An antibody Fv against a cystatin domain-containing protein

The target is a cystatin domain-containing protein from Clupeoidei, the herring group of fishes.
Target sequence: MAKFWGALFIYLTSALFTSYGAQVDQGLADKAANFAMSVYNHNSKEEFLYKLLSFDFKKIQVIAGTEYIINAKIELTNCQKSNYDEPEECSSSNTRNNLKRQQCHFVVVVLAGERKGLLQSICREHH
Starting antibody, heavy then light variable domain, each chain numbered sequentially: VH: EVKLQESGPSLVKPSQTLSLTCSVTGDSIANDYWSWIRQFPGNRLEYMGFVFVGDLTNYNPSLKSRISITRDTSKNQYYLDLNSVTTEDTAVYYCANLKKDYWGQGTTVTVSS VL: DIELTQSPATLSVTPGNSVSISCRASQSVIDDNGENQLFWYQQKSHESPRLLIKYASTLESGIPSRFSGSGSGTDFTLSINSVETEDLAVYFCQQSYGDAATFGGGTKLEIK

The predicted pose of the binder on its target:
Amino acid sequence: MAKFWGALFIYLTSALFTSYGAQVDQGLADKAANFAMSVYNHNSKEEFLYKLLSFDFKKIQVIAGTEYIINAKIELTNCQKSNYDEPEECSSSNTRNNLKRQQCHFVVVVLAGERKGLLQSICREHH
Amino acid sequence: EVKLQESGPSLVKPSQTLSLTCSVTGDSIANDYWSWIRQFPGNRLEYMGFVFVGDLTNYNPSLKSRISITRDTSKNQYYLDLNSVTTEDTAVYYCANLKKDYWGQGTTVTVSS
Amino acid sequence: DIELTQSPATLSVTPGNSVSISCRASQSVIDDNGENQLFWYQQKSHESPRLLIKYASTLESGIPSRFSGSGSGTDFTLSINSVETEDLAVYFCQQSYGDAATFGGGTKLEIK
């Protein structure tokens, strides 16, 4: 009886800490990916905004911070950069013959105080 | 092939600002971490801080209000300013990129009246 | 922040023998990926430091295989198998986990 309760307690507390930690990591990675998208859109020569469709990430420790290695799929929208729309609320661009999608590799450094820098931004056409 | 070279005064008076330049050749400073590290008499090494992309910085808390690290990507140089120096700031000062193991030769700075 | 304590402060060895240098961190330097943010440097007289070992155990390119690193968390060891006369130097551990990088106090290796 006590052996079962002890094992159950250890299992439940471990699962709660693992779920909480994974949720925090995802939230920080979302902020890093959105930062990369804001810089990408600012520097893009397109008249319209790209939106983030999906991404995966890896973390690397650096002095006083974290590097997020992000592999993202992004898509050109029908929202103009001059209108300062939120890209996530935009529809796909309806051009005469296709969606414009790219696969991007971003490296974002996040230091204390949510200070961010984009170290690498390499995008290529999605086939 | 990558060279880092420190330059600046070898003698600074107490209460003045110590200003050093690191000149980098063979690689661009634009998208990396660029540090200052000093070595006291008796070999103790101290990380001072870095500057990186977007002119963002990280400073050793022990130096927090006295230190400024800046860069000029057009000259491929970065700089150390250490305010209000005392004799305890006497050291060899290195510029470095710890991630890539780039180090300058070091420059000796003596703080003395 | 994270203190690194090296021992011994000085080590004397006959060429061909092996030595070990200890580094103890005041707190764990393992990151969220399980990687130790612990590095070993060699500094010869009148030279800048040179990286030997990264992430506690990964030999830096161009470093002789007689150098190796081991340990995890708070306790780390640099080993030099079959010491050569050119290994005369001071050896430092360094951590990059904390809010600032820190270095150990150094271990001077002397050749008998």
The structures are model-generated and the binding effects are predicted by scoring those modelled interfaces; nothing here is measured.

1. Problem: With the light-chain D31W + G98F variant (CDR-L1 and CDR-L3), does the binder become less sticky toward the target?
Solution: Yes, it is predicted to be far less sticky, and the starting design stays the best. There, light-chain Asp31 packs on the target's Gln61, and light-chain Gly98 pairs backbone to backbone with the target's Ala64. In the variant the model cannot place Trp31 or Phe98 with confidence. Two large aromatic rings probably crowd a close-fitting edge, though the pair doesn't show which does the harm.

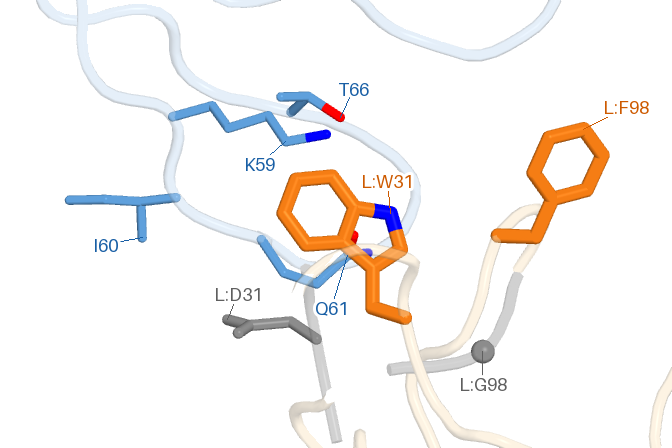
Light-chain D31W + G98F near target Lys59, Ile60, Gln61 and Thr66, with the old side chains gray, the new ones orange and the target's residues blue. Dashes in these pictures mark polar contacts in a single prediction; the description keeps to bonds found in a majority of the models.

2. Problem: There is budget only for variants that improve binding. Does light-chain Q37N + D99N (CDR-L1 and CDR-L3) qualify?
Solution: It qualifies; predicted binding goes up, and this variant becomes the best design so far. Light-chain Gln37 packs on the target's Gln61, and the shorter Asn37 still does. Residue 99 only grazes the target's Ile63 and Ala64, as Asp or as Asn. With the listed contacts unchanged, they don't explain the gain, and the two changes can't be separated.

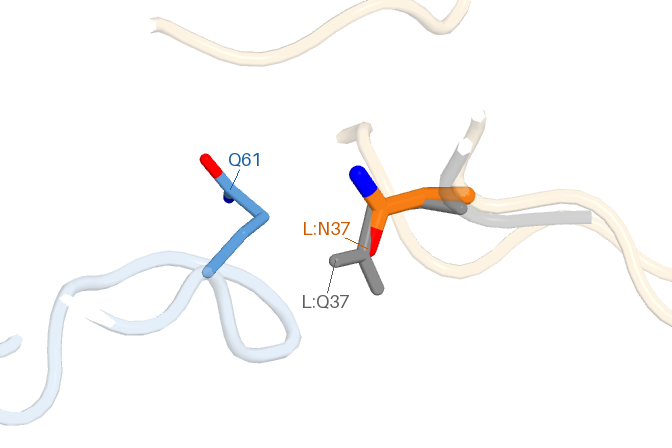
Light-chain Q37N beside target Gln61.

3. Problem: Can the heavy-chain Y33T + N58V variant (CDR-H1 and CDR-H2) out-bind the best design so far?
Solution: No, it is predicted to fall far short, and the best design is unchanged. Heavy-chain Tyr33 packs on the target's Val62, Glu67, Val109 and Leu119 and hydrogen-bonds to Glu67; heavy-chain Asn58 packs on the target's Ala64. Neither new residue gets a reliable position in the model. Thr33 is too small to replace an aromatic ring, which may be part of the loss, but N58V could contribute too.

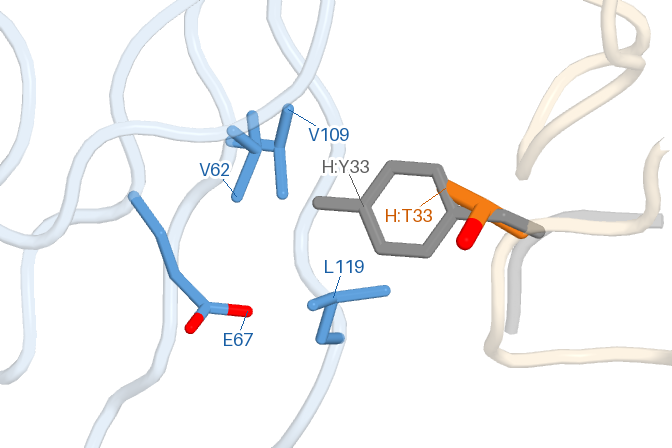
Heavy-chain Y33T near target Val62, Glu67, Val109 and Leu119.

4. Problem: With the heavy-chain G54N variant (CDR-H2), does the binder become less sticky toward the target?
Solution: No, it is predicted to be about equally sticky, so the best design so far stays. Heavy-chain Gly54 has no steady contact with the target. Asn54 adds only a light brush against the target's Phe35, Lys116 and Gly117, which is probably too little to matter.

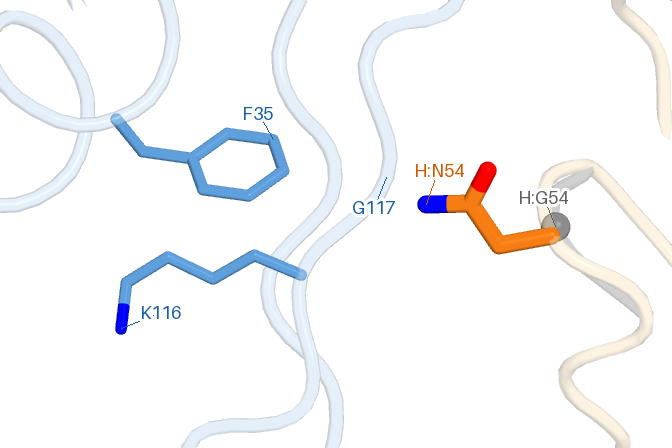
Heavy-chain G54N near target Phe35, Lys116 and Gly117.

5. Problem: If only improvements are affordable, does heavy-chain N31V (CDR-H1) qualify?
Solution: It doesn't; predicted binding goes down, and the best design so far is kept. Heavy-chain Asn31 lightly touches the target's Leu118 and Leu119, while Val31 packs more firmly on Leu119. On contacts alone this looks like a gain, so they don't explain the loss.

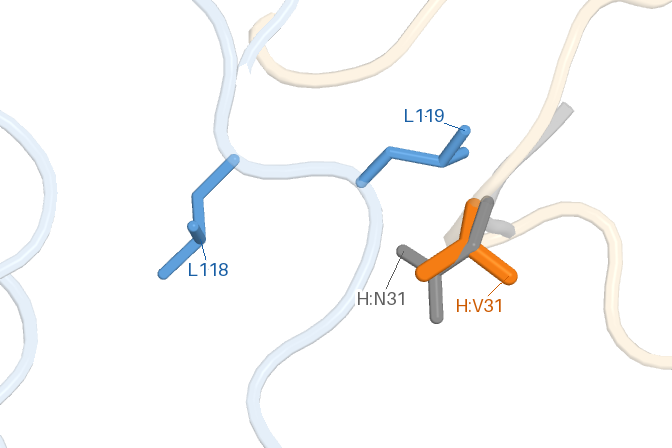
Heavy-chain N31V near target Leu118 and Leu119.

6. Problem: Can the heavy-chain L56F + N58D variant (both CDR-H2) out-bind the best design so far?
Solution: No, the prediction puts it far behind, and the best design stands. Heavy-chain Leu56 packs on the target's Arg115 and Lys116, and heavy-chain Asn58 on the target's Ala64. With Phe56 and Asp58, the model loses its confidence in both placements. The bulkier ring at 56 or the new charge beside Ala64 may be at fault; the pair can't say which.

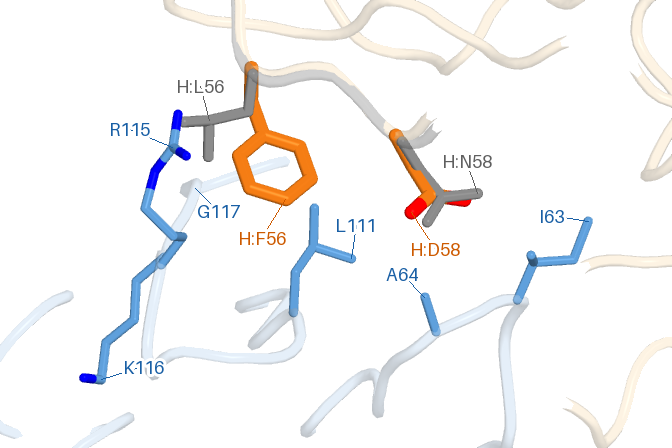
Heavy-chain L56F + N58D, laid onto the earlier design's pose, near target Ile63, Ala64, Leu111, Arg115, Lys116 and Gly117.

7. Problem: Does the heavy-chain F52Y + L56D variant (both CDR-H2) make the binder less sticky toward the target?
Solution: Yes, much less sticky by prediction, and the best design so far doesn't change. Heavy-chain Phe52 packs on the target's Val109 and Leu119, and heavy-chain Leu56 on the target's Arg115 and Lys116. Neither replacement is modelled in a trustworthy position. An acid at 56 might be expected to suit two basic residues, but that attraction evidently doesn't rescue this pair.

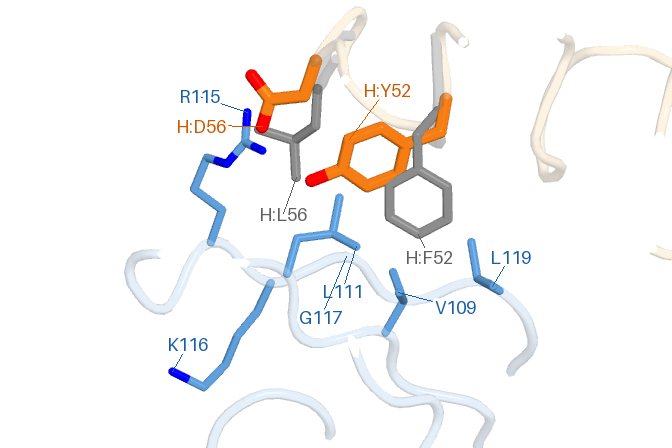
Heavy-chain F52Y + L56D near target Val109, Leu111, Arg115, Lys116, Gly117 and Leu119.

8. Problem: With money only for variants that bind better, is heavy-chain F52V (CDR-H2) worth buying?
Solution: It is; predicted binding goes up by a large margin, and this variant becomes the best design so far. Heavy-chain Phe52 packs on the target's Val109 and Leu119, whereas Val52 only grazes Leu119. Meanwhile, the neighbouring heavy-chain Val53 gains packing on the target's Leu118. The smaller side chain probably lets the loop settle better, so less contact at 52 need not mean weaker predicted binding.

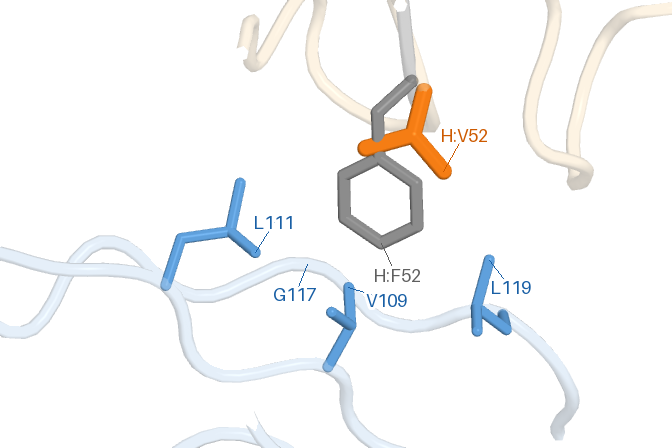
Heavy-chain F52V near target Val109, Leu111, Gly117 and Leu119.

9. Problem: Can the light-chain Y97F + N99R variant (both CDR-L3) out-bind the best design so far?
Solution: No, it is predicted to tie, so the best design is retained. Residue 97 packs on the target's Gln61 and hydrogen-bonds to it through its own backbone, as Tyr or as Phe. Residue 99 merely skims the target's Ile63 and Ala64 in both versions. The ring and backbone at 97 seem to matter more than the Tyr hydroxyl.

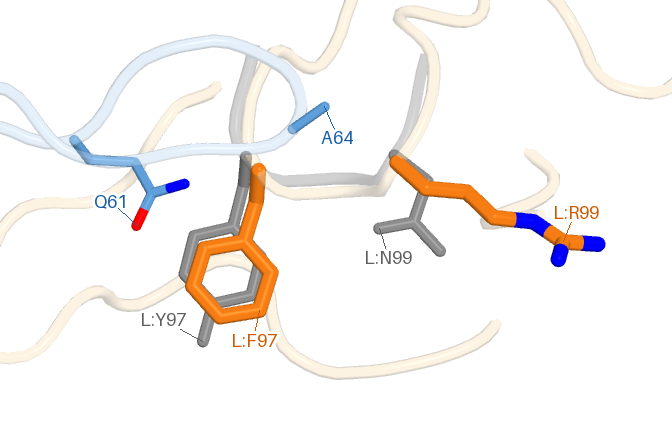
Light-chain Y97F + N99R near target Gln61 and Ala64.

10. Problem: With the heavy-chain D32P variant (CDR-H1), does the binder become less sticky toward the target?
Solution: Yes, less sticky by prediction, and the best design so far holds. Heavy-chain Asp32 hardly meets the target's Leu119, while Pro32 packs on it. But heavy-chain Tyr33 gives up the target's Val109 and Leu119 for Val62, and heavy-chain Phe50 lets go of the target's Leu111. Light-chain Ser96 gains contacts with the target's Ile63 and Ala64, yet the lost heavy-chain packing probably costs more.

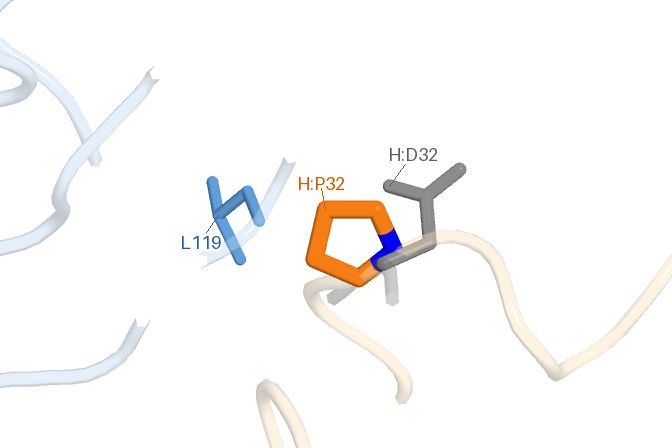
Heavy-chain D32P near target Leu119.

11. Problem: Only variants that improve binding can be funded. Does heavy-chain Y33R (CDR-H1) qualify?
Solution: It doesn't; binding is predicted to go down, and the best design so far remains. Heavy-chain Tyr33 hydrogen-bonds to the target's Glu67 and packs on Glu67, Val109 and Leu119. Arg33 forms a salt bridge with Glu67 and packs on Val62, but leaves Val109 and Leu119. The opposite charge suits Glu67, yet probably doesn't repay the lost aromatic packing.

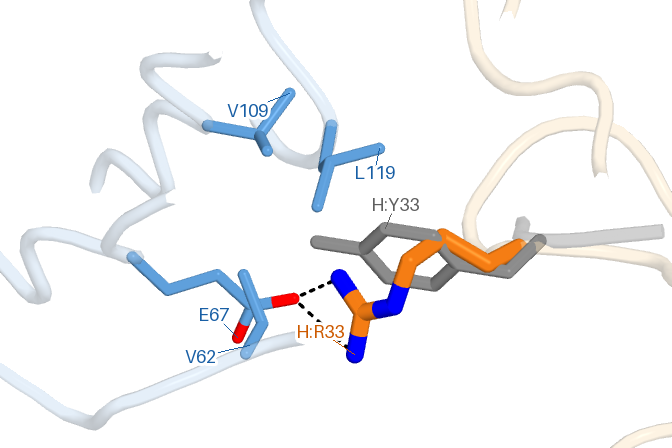
Heavy-chain Y33R near target Val62, Glu67, Val109 and Leu119.

12. Problem: Can the light-chain N37M variant (CDR-L1) out-bind the best design so far?
Solution: No, it is predicted to draw level, and the best design keeps its place. Asn37 and Met37 both pack on the target's Gln61, and light-chain Ser96 gains packing on the target's Ile63. This spot appears to tolerate either a polar or a greasy side chain.

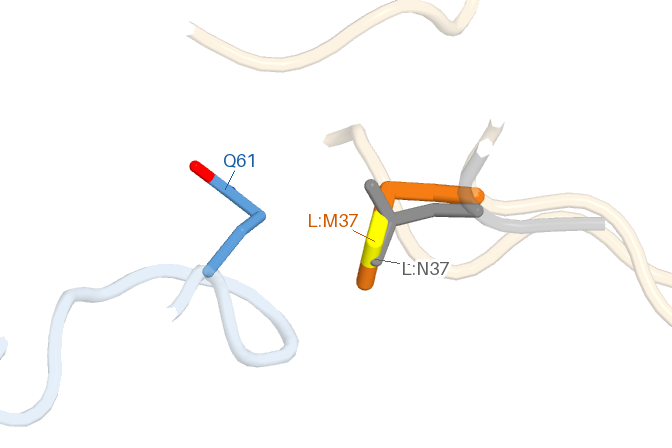
Light-chain N37M beside target Gln61.

13. Problem: Does the heavy-chain D32G variant (CDR-H1) leave the binder less sticky toward the target?
Solution: No, about equally sticky by prediction, so the best design so far stays. Residue 32 makes only slight contact with the target's Leu119, as Asp or as Gly, and heavy-chain Tyr33 adds packing on the target's Val62. The Asp side chain probably contributes little here.

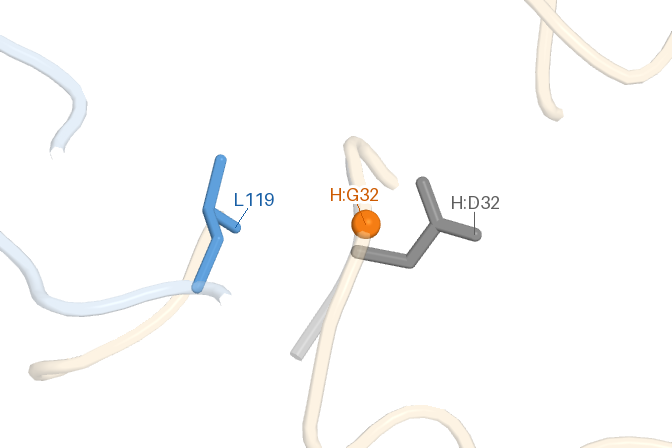
Heavy-chain D32G near target Leu119.

14. Problem: If a variant must improve binding to be bought, does heavy-chain F50L + L56I (both CDR-H2) qualify?
Solution: It doesn't; predicted binding goes down, and the best design so far is unchanged. Heavy-chain Phe50 packs on the target's Ile63 and Leu111, but Leu50 keeps only Ile63. Ile56 holds Leu56's contacts with the target's Leu111, Arg115 and Lys116. On the light chain, Tyr97 and Gly98 lose their hydrogen bonds to the target's Gln61 and Ala64, and Ala101 its packing on Ile63. New contacts to Val62 and Ile63 don't make up for this. The smaller residue at 50 may be the cause, but the changes came together.

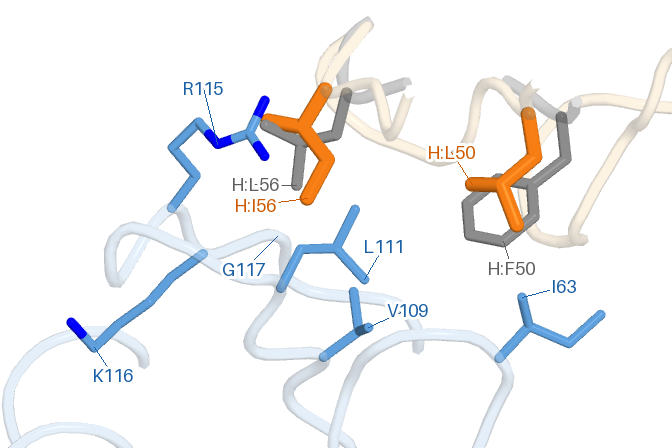
Heavy-chain F50L + L56I near target Ile63, Val109, Leu111, Arg115, Lys116 and Gly117.

15. Problem: Can the heavy-chain Y33I + V53W variant (CDR-H1 and CDR-H2) out-bind the best design so far?
Solution: No, it is predicted to fall far short, and the best design stands. Ile33 loses heavy-chain Tyr33's hydrogen bond to the target's Glu67 and only skims Glu67 and Leu119. Heavy-chain Val53 packs on the target's Gly117, Leu118 and Leu119; Trp53 keeps Leu118 but otherwise turns to Phe35 and Val39. Losing the polar, aromatic Tyr33 probably hurts, though Trp53's bulk may share the blame.

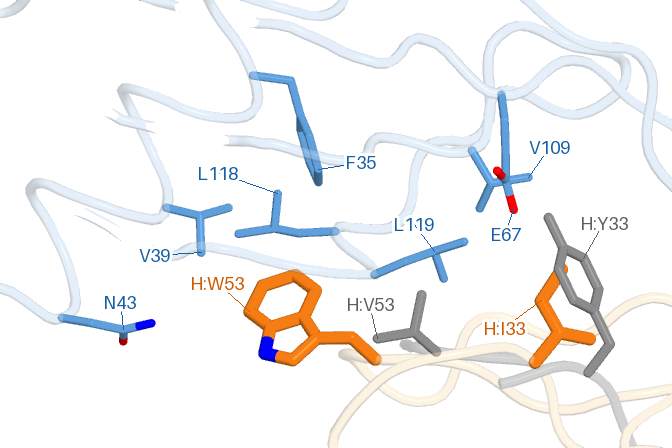
Heavy-chain Y33I + V53W near target Phe35, Val39, Asn43, Glu67, Val109, Leu118 and Leu119.

The overall best is the start plus light-chain Q37N + D99N and heavy-chain F52V, predicted to bind far better than the start.
Final sequence: VH: EVKLQESGPSLVKPSQTLSLTCSVTGDSIANDYWSWIRQFPGNRLEYMGFVVVGDLTNYNPSLKSRISITRDTSKNQYYLDLNSVTTEDTAVYYCANLKKDYWGQGTTVTVSS VL: DIELTQSPATLSVTPGNSVSISCRASQSVIDDNGENNLFWYQQKSHESPRLLIKYASTLESGIPSRFSGSGSGTDFTLSINSVETEDLAVYFCQQSYGNAATFGGGTKLEIK

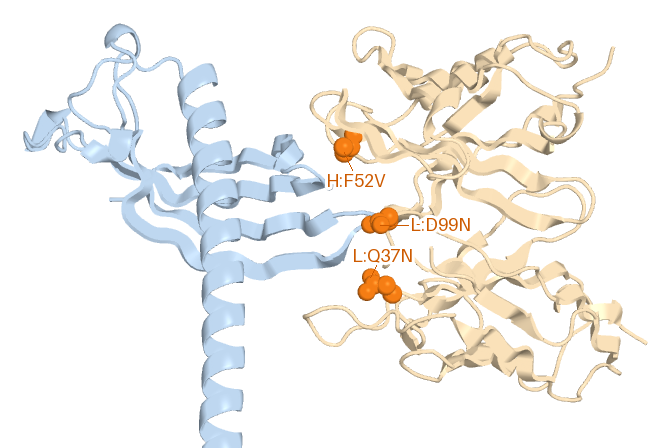
The whole final complex, with the target pale blue, the binder pale orange and the side chains that differ from the start as orange spheres.

What this target wants from a binder, as far as the predictions favor anything, is a snug heavy-chain surface with a light chain that stays close beside it. Heavy-chain 33 favors Tyr, which is aromatic for Val109 and Leu119 and polar for Glu67; Arg alone is predicted to be worse, and Thr and Ile fail in pairs. Heavy-chain 52 favors small Val over Phe. Phe50, Val53 and Leu56 supply greasy packing, and paired changes there all lose, so keeping them is the cautious choice. Heavy-chain Lys99 forms a salt bridge with Glu67, as light-chain Asp32 does with Lys59, but neither is varied. Light-chain 97 needs a ring and its backbone bond to Gln61, while light-chain 98 is best left as Gly. Light-chain 37 and heavy-chain 54 look tolerant; heavy-chain 32 accepts Gly but not Pro, and heavy-chain 31 favors Asn over Val. Avoid added bulk at close contacts, and avoid trading packing for charge alone.